# Designing a minibinder against a peptidase C39 domain

The target is a bacterial peptidase C39 domain-containing protein.

Target sequence: MLLNKVPFYPQEDYQCGPASLAGVMNYWGVDIKPEDIAKEIYSSSARGTLDIDMLIYANKKGFHARQYAGNWEDLKTKIDGGYPLIVLVDYGFFVYRADHFMVVVGYNEDGVTVNSGKTGHAFIEKEKFLRSWGKANYWTLFIKK

Starting binder sequence: MEFRAYGLDKEEMRRKLPRALRYFREEGVEEVLILVDRDTEDVREVIRAARRRFPGIRIRYRQ

All the structures and binding effects described here are predicted by computer, and none has been measured.

## Trial 1: K16E

Lys16, in the binder's first helix, rests against the target's Leu50 and forms a salt bridge with its Asp53. What happens when the charge is reversed?

Prediction: The modelled interface deteriorates sharply, and the starting design remains the incumbent. No reliable binding pose emerges, probably because glutamate replaces attraction to Asp53 with repulsion.

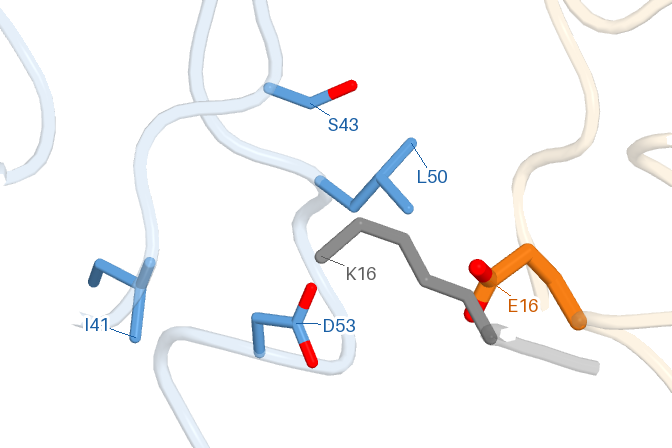
K16E beside target Ile41, Ser43, Leu50 and Asp53, with the old side chain gray, the new one orange and the target's residues blue. Only one of the repeated predictions is pictured each time, with dashes for its possible hydrogen bonds; the text follows the consensus of the predictions, so the two can differ.

## Trial 2: D37E

The binder's loop residue Asp37 forms a salt bridge with target Arg97. How does a longer acidic side chain fare?

Prediction: The modelled interface holds steady, and the incumbent stays. Glu37 only grazes Arg97, which suggests that this salt bridge contributes little.

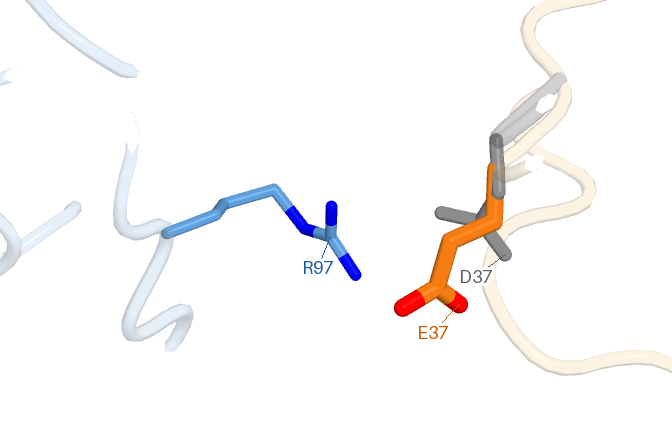
D37E with target Arg97.

## Trial 3: Y6R

Tyr6, in a binder loop, lies against target Arg97. What does arginine do here?

Prediction: The modelled interface deteriorates, so the mutation is dropped. Arg6 still touches Arg97 but brings like charges together, a plausible penalty. The binder's Arg4 gains a hydrogen bond to the target's Ala136 backbone, while two salt bridges disappear: Arg4 to target Asp99, and Asp37 to Arg97.

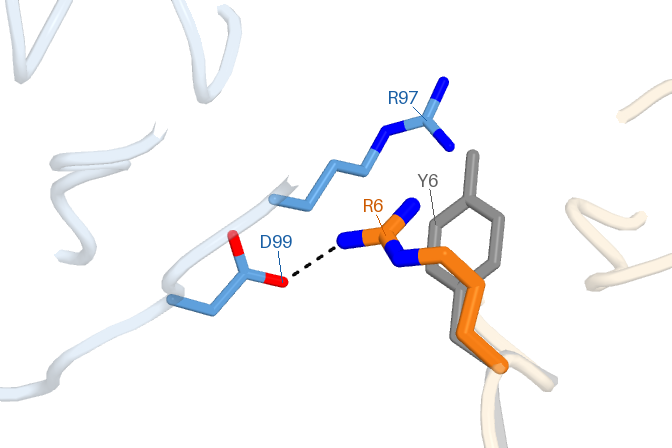
Y6R with target Arg97 and Asp99.

## Trial 4: F24L

Phe24, in the binder's first helix, contacts target Ile52. What follows from a smaller hydrophobic side chain?

Prediction: The modelled interface improves, and F24L joins the incumbent. Leu24 keeps the Ile52 contact. Elsewhere, the binder's Arg4 gains a backbone hydrogen bond to target Asp51 and no longer sits near the like charge of Arg97, while binder Glu12 settles against target Ser45. Less bulk may let the binder seat better.

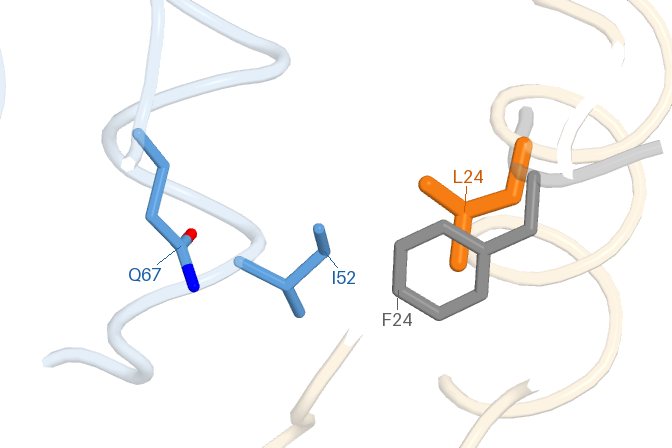
F24L with target Ile52 and Gln67.

## Trial 5: R4E

Arg4, on the binder's first strand, touches target Asp51 and Leu88 and makes a backbone hydrogen bond to Asp51. What is the effect of glutamate?

Prediction: A severe deterioration of the modelled interface rules this mutation out. The binder finds no dependable pose. With the target's Asp51 and Asp99 nearby, a negative charge is probably repelled.

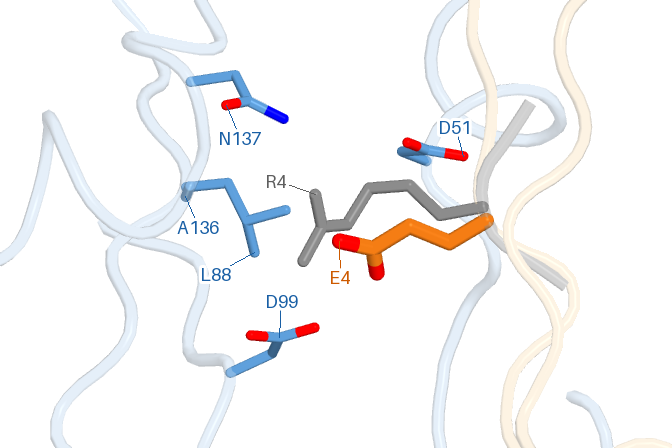
R4E among target Asp51, Leu88, Asp99, Ala136 and Asn137.

## Trial 6: E12R

Glu12, in the binder's first helix, lies against target Ser43 and Ser45, hydrogen bonding to both and to the Ser45 backbone. How does arginine compare?

Prediction: The modelled interface deteriorates greatly, leaving the incumbent in place. No convincing pose is found. A carboxylate can accept hydrogen bonds from this serine-rich loop, whereas the longer arginine side chain is a donor and presumably cannot reproduce them.

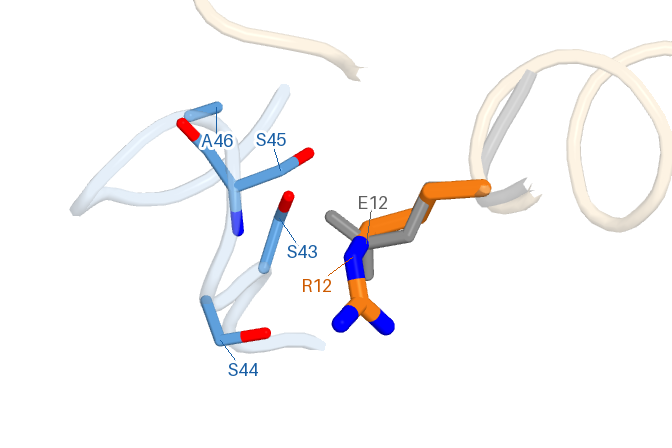
E12R laid onto the earlier design's pose, beside target Ser43, Ser44, Ser45 and Ala46.

## Trial 7: Y6L

The binder's Tyr6 still rests on target Arg97. What if it becomes leucine?

Prediction: Here the modelled interface deteriorates, and tyrosine is retained. Leu6 touches Arg97, but the binder's Asp37 loses its salt bridge to that residue, a loss that mattered little in trial 2. Since arginine and leucine both fall short, Arg97 may prefer a flat aromatic ring against its charged group.

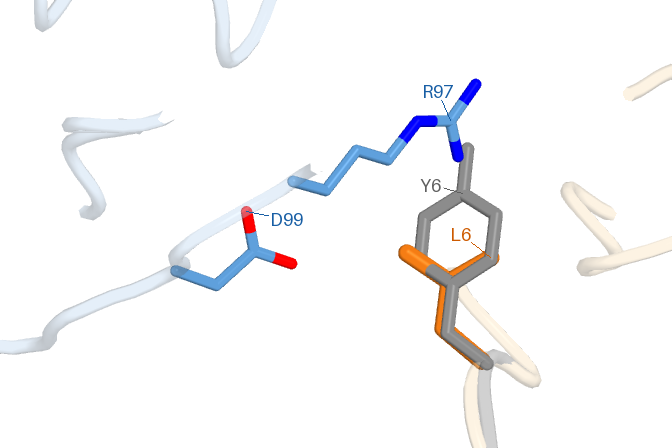
Y6L with target Arg97 and Asp99.

## Trial 8: G7A

Gly7, in a binder loop, just brushes target Ser45 and Ala46. What does adding a methyl group do?

Prediction: The modelled interface deteriorates markedly, so Gly7 stays. Ala7 makes the same faint contacts, and binder Glu12 stops packing against Ser45. These changes hardly explain so large an effect; the loop may need a backbone shape that glycine adopts more easily.

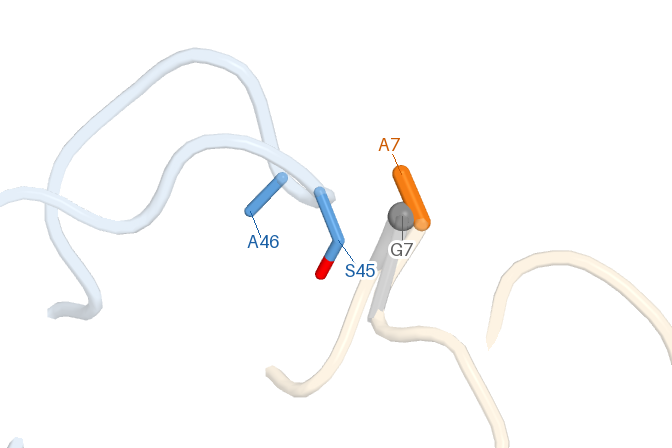
G7A with target Ser45 and Ala46.

## Trial 9: L8E

The binder's loop residue Leu8 sits against target Leu50. What comes of putting glutamate there?

Prediction: The incumbent stands, as the modelled interface deteriorates steeply. The variant has no trustworthy pose. A charged group is costly to strip of water, so it is probably a poor partner for the hydrophobic Leu50.

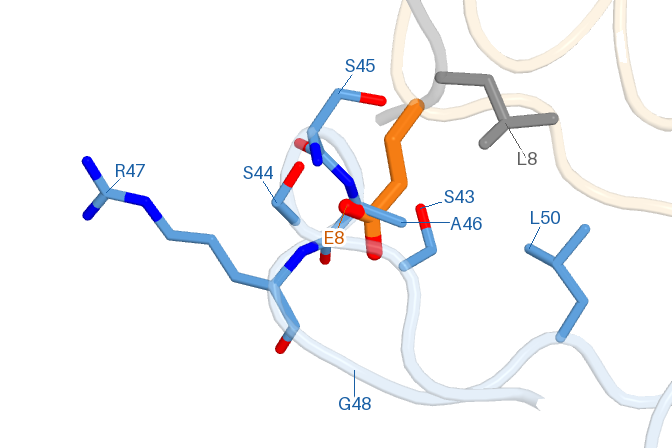
L8E laid onto the earlier design's pose, beside the target loop from Ser43 to Leu50.

## Trial 10: M1F

Met1, at the start of the binder's first strand, makes only slight contact with target Gln67. How does phenylalanine behave in its place?

Prediction: The modelled interface improves greatly, and the incumbent now carries M1F and F24L. Phe1 packs against the target's Ile52, Leu55 and Gln67. Its broad, rigid ring probably covers hydrophobic surface that methionine left unused.

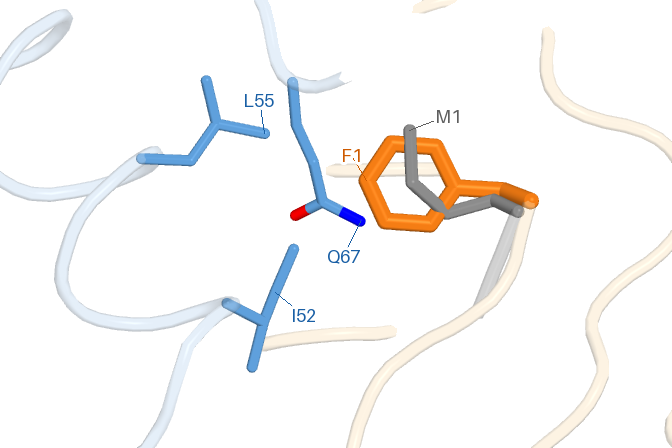
M1F with target Ile52, Leu55 and Gln67.

## Trial 11: L24W

In the incumbent, Leu24 now only skims target Ile52. What happens with tryptophan?

Prediction: The modelled interface deteriorates heavily, and leucine is kept. Trp24 does press against Ile52, while binder Phe3 gains contact with target Leu50 and binder Arg4 forms a salt bridge with Asp99. However, Phe1 loses its packing on Ile52, Leu55 and Gln67. The large ring seems to crowd it out, consistent with leucine also outperforming phenylalanine at position 24.

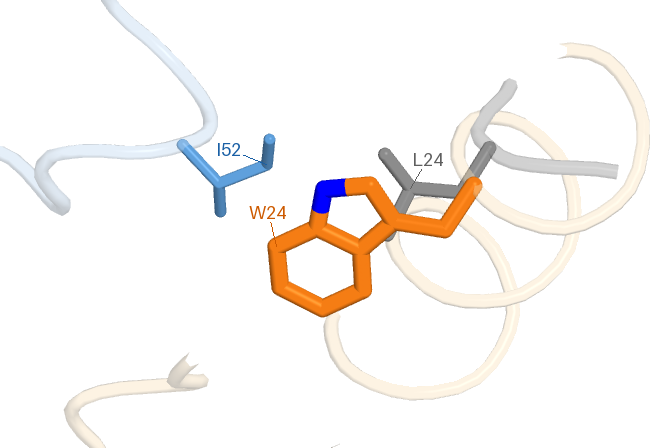
L24W with target Ile52.

## Trial 12: L8E

The binder's Leu8 still contacts target Leu50. How does glutamate fare now that Phe1 is present?

Prediction: Again the modelled interface deteriorates sharply, and the mutation is discarded. This time there is a pose, with Glu8 touching Leu50 and hydrogen bonding to target Ser43. But binder Asp9 loses its packing and backbone hydrogen bond with target Ser45, and Glu12 loses its bond to the Ser45 backbone. A polar group here appears to unsettle its neighbours.

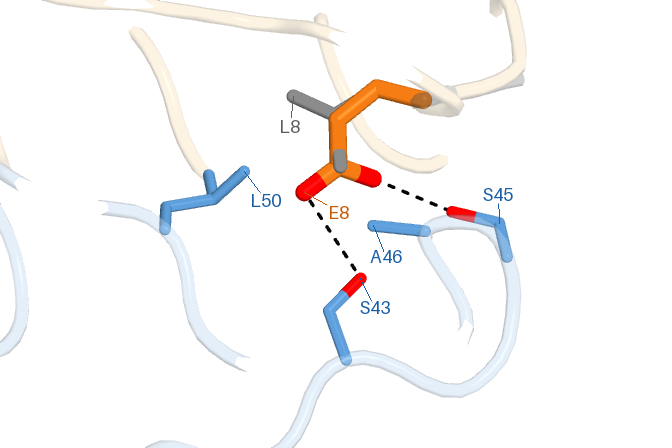
L8E with target Ser43, Ser45, Ala46 and Leu50.

## Trial 13: L8N

Asparagine is polar but uncharged. What if it replaces the binder's Leu8 against target Leu50?

Prediction: The deterioration of the modelled interface is large, and Leu8 remains. No credible pose results. Charge alone therefore seems not to explain the glutamate results, and the position probably needs a hydrophobic side chain.

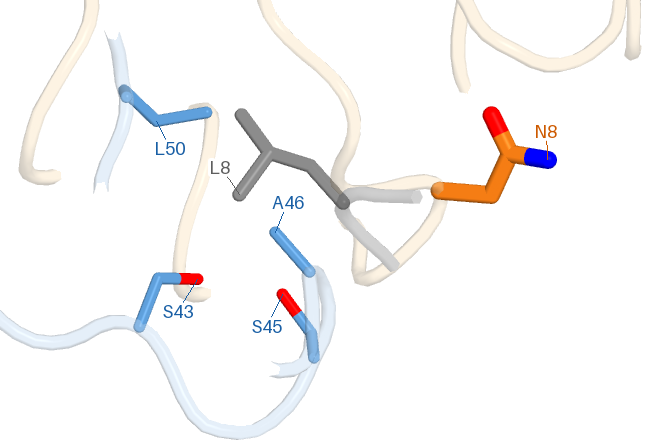
L8N with target Ser43, Ser45, Ala46 and Leu50.

## Trial 14: R19K

Arg19, in the binder's first helix, has only a glancing contact with target Ile56. What does lysine do?

Prediction: The modelled interface is essentially unchanged, and the incumbent keeps arginine. Lys19 is just as marginal a contact, as might be expected for a swap that preserves charge at the edge of the site.

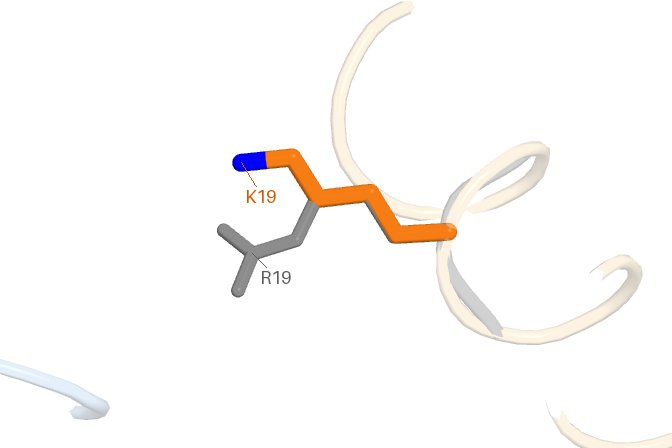
R19K, with no target residue close enough to be drawn.

## Trial 15: E2Q

Glu2, on the binder's first strand, hydrogen bonds to target Asn137 and makes a backbone hydrogen bond with Gln67. What is the effect of removing its charge?

Prediction: Little changes in the modelled interface, and the mutation is not adopted. Gln2 keeps the backbone bond but loses the one to Asn137, which appears dispensable.

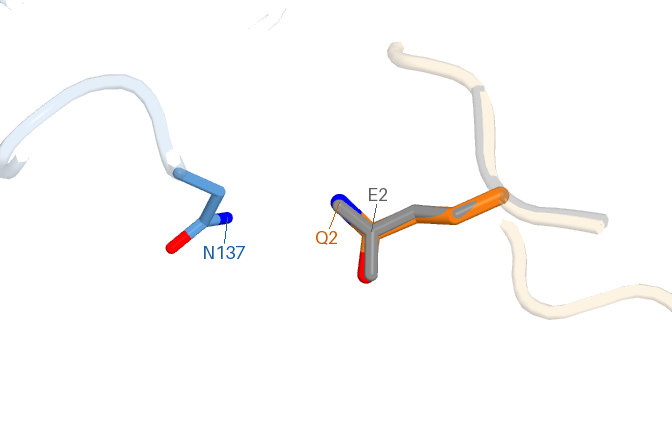
E2Q with target Asn137.

## Trial 16: A20Y

Ala20, in the binder's first helix, touches target Ile52. What follows when it becomes tyrosine?

Prediction: The modelled interface improves, and A20Y enters the incumbent. Tyr20 lies against the target's Leu50, Ile52, Asp53 and Ile56 and hydrogen bonds to Asp53. Binder Lys16 gives up contact with Leu50, and Tyr23 with Leu55. A ring with a polar tip seems to suit this mixed surface well enough to outweigh those losses.

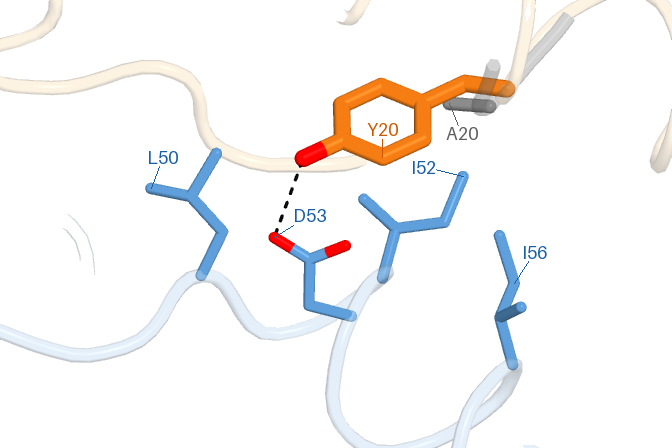
A20Y with target Leu50, Ile52, Asp53 and Ile56.

## The final design: M1F, A20Y and F24L

The best design overall carries these three mutations. Its modelled interface is greatly improved over the start and is predicted with confidence.

Final binder sequence: FEFRAYGLDKEEMRRKLPRYLRYLREEGVEEVLILVDRDTEDVREVIRAARRRFPGIRIRYRQ

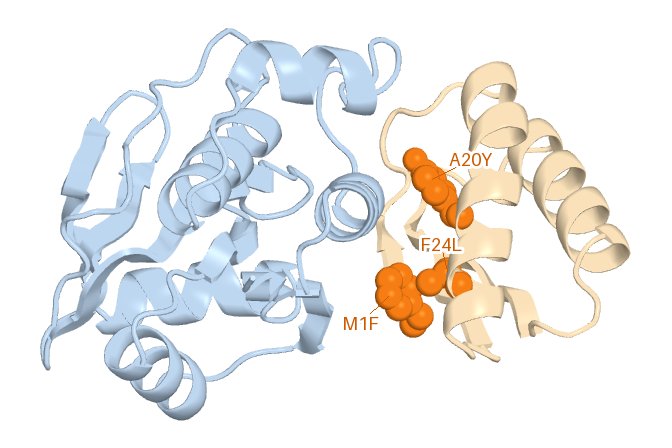
The whole final complex, with the target pale blue, the binder pale orange and the side chains that differ from the start as orange spheres.

## What does this target want from a binder?

The predictions favor covering the target's hydrophobic patch of Leu50, Ile52, Leu55 and Ile56. Aromatic rings at binder positions 1 and 20 do this well, along with leucine at 8 and a modestly sized leucine at 24. Phe3 and Tyr23 also contact the patch, though neither was varied.

Around it, the predictions favor matched polar partners: binder Arg4 by target Asp51, Lys16 by Asp53, and Glu12 accepting hydrogen bonds from Ser43 and Ser45. They also favor keeping the binder's Gly7, and its Tyr6 against target Arg97. Conservative swaps at binder positions 2, 19 and 37 make little predicted difference.

The changes to avoid, by these predictions, are charge reversal at binder positions 4, 12 or 16, polar side chains at 8, loss of the ring at 6, even a small side chain at 7, and bulk at 24 that could displace Phe1.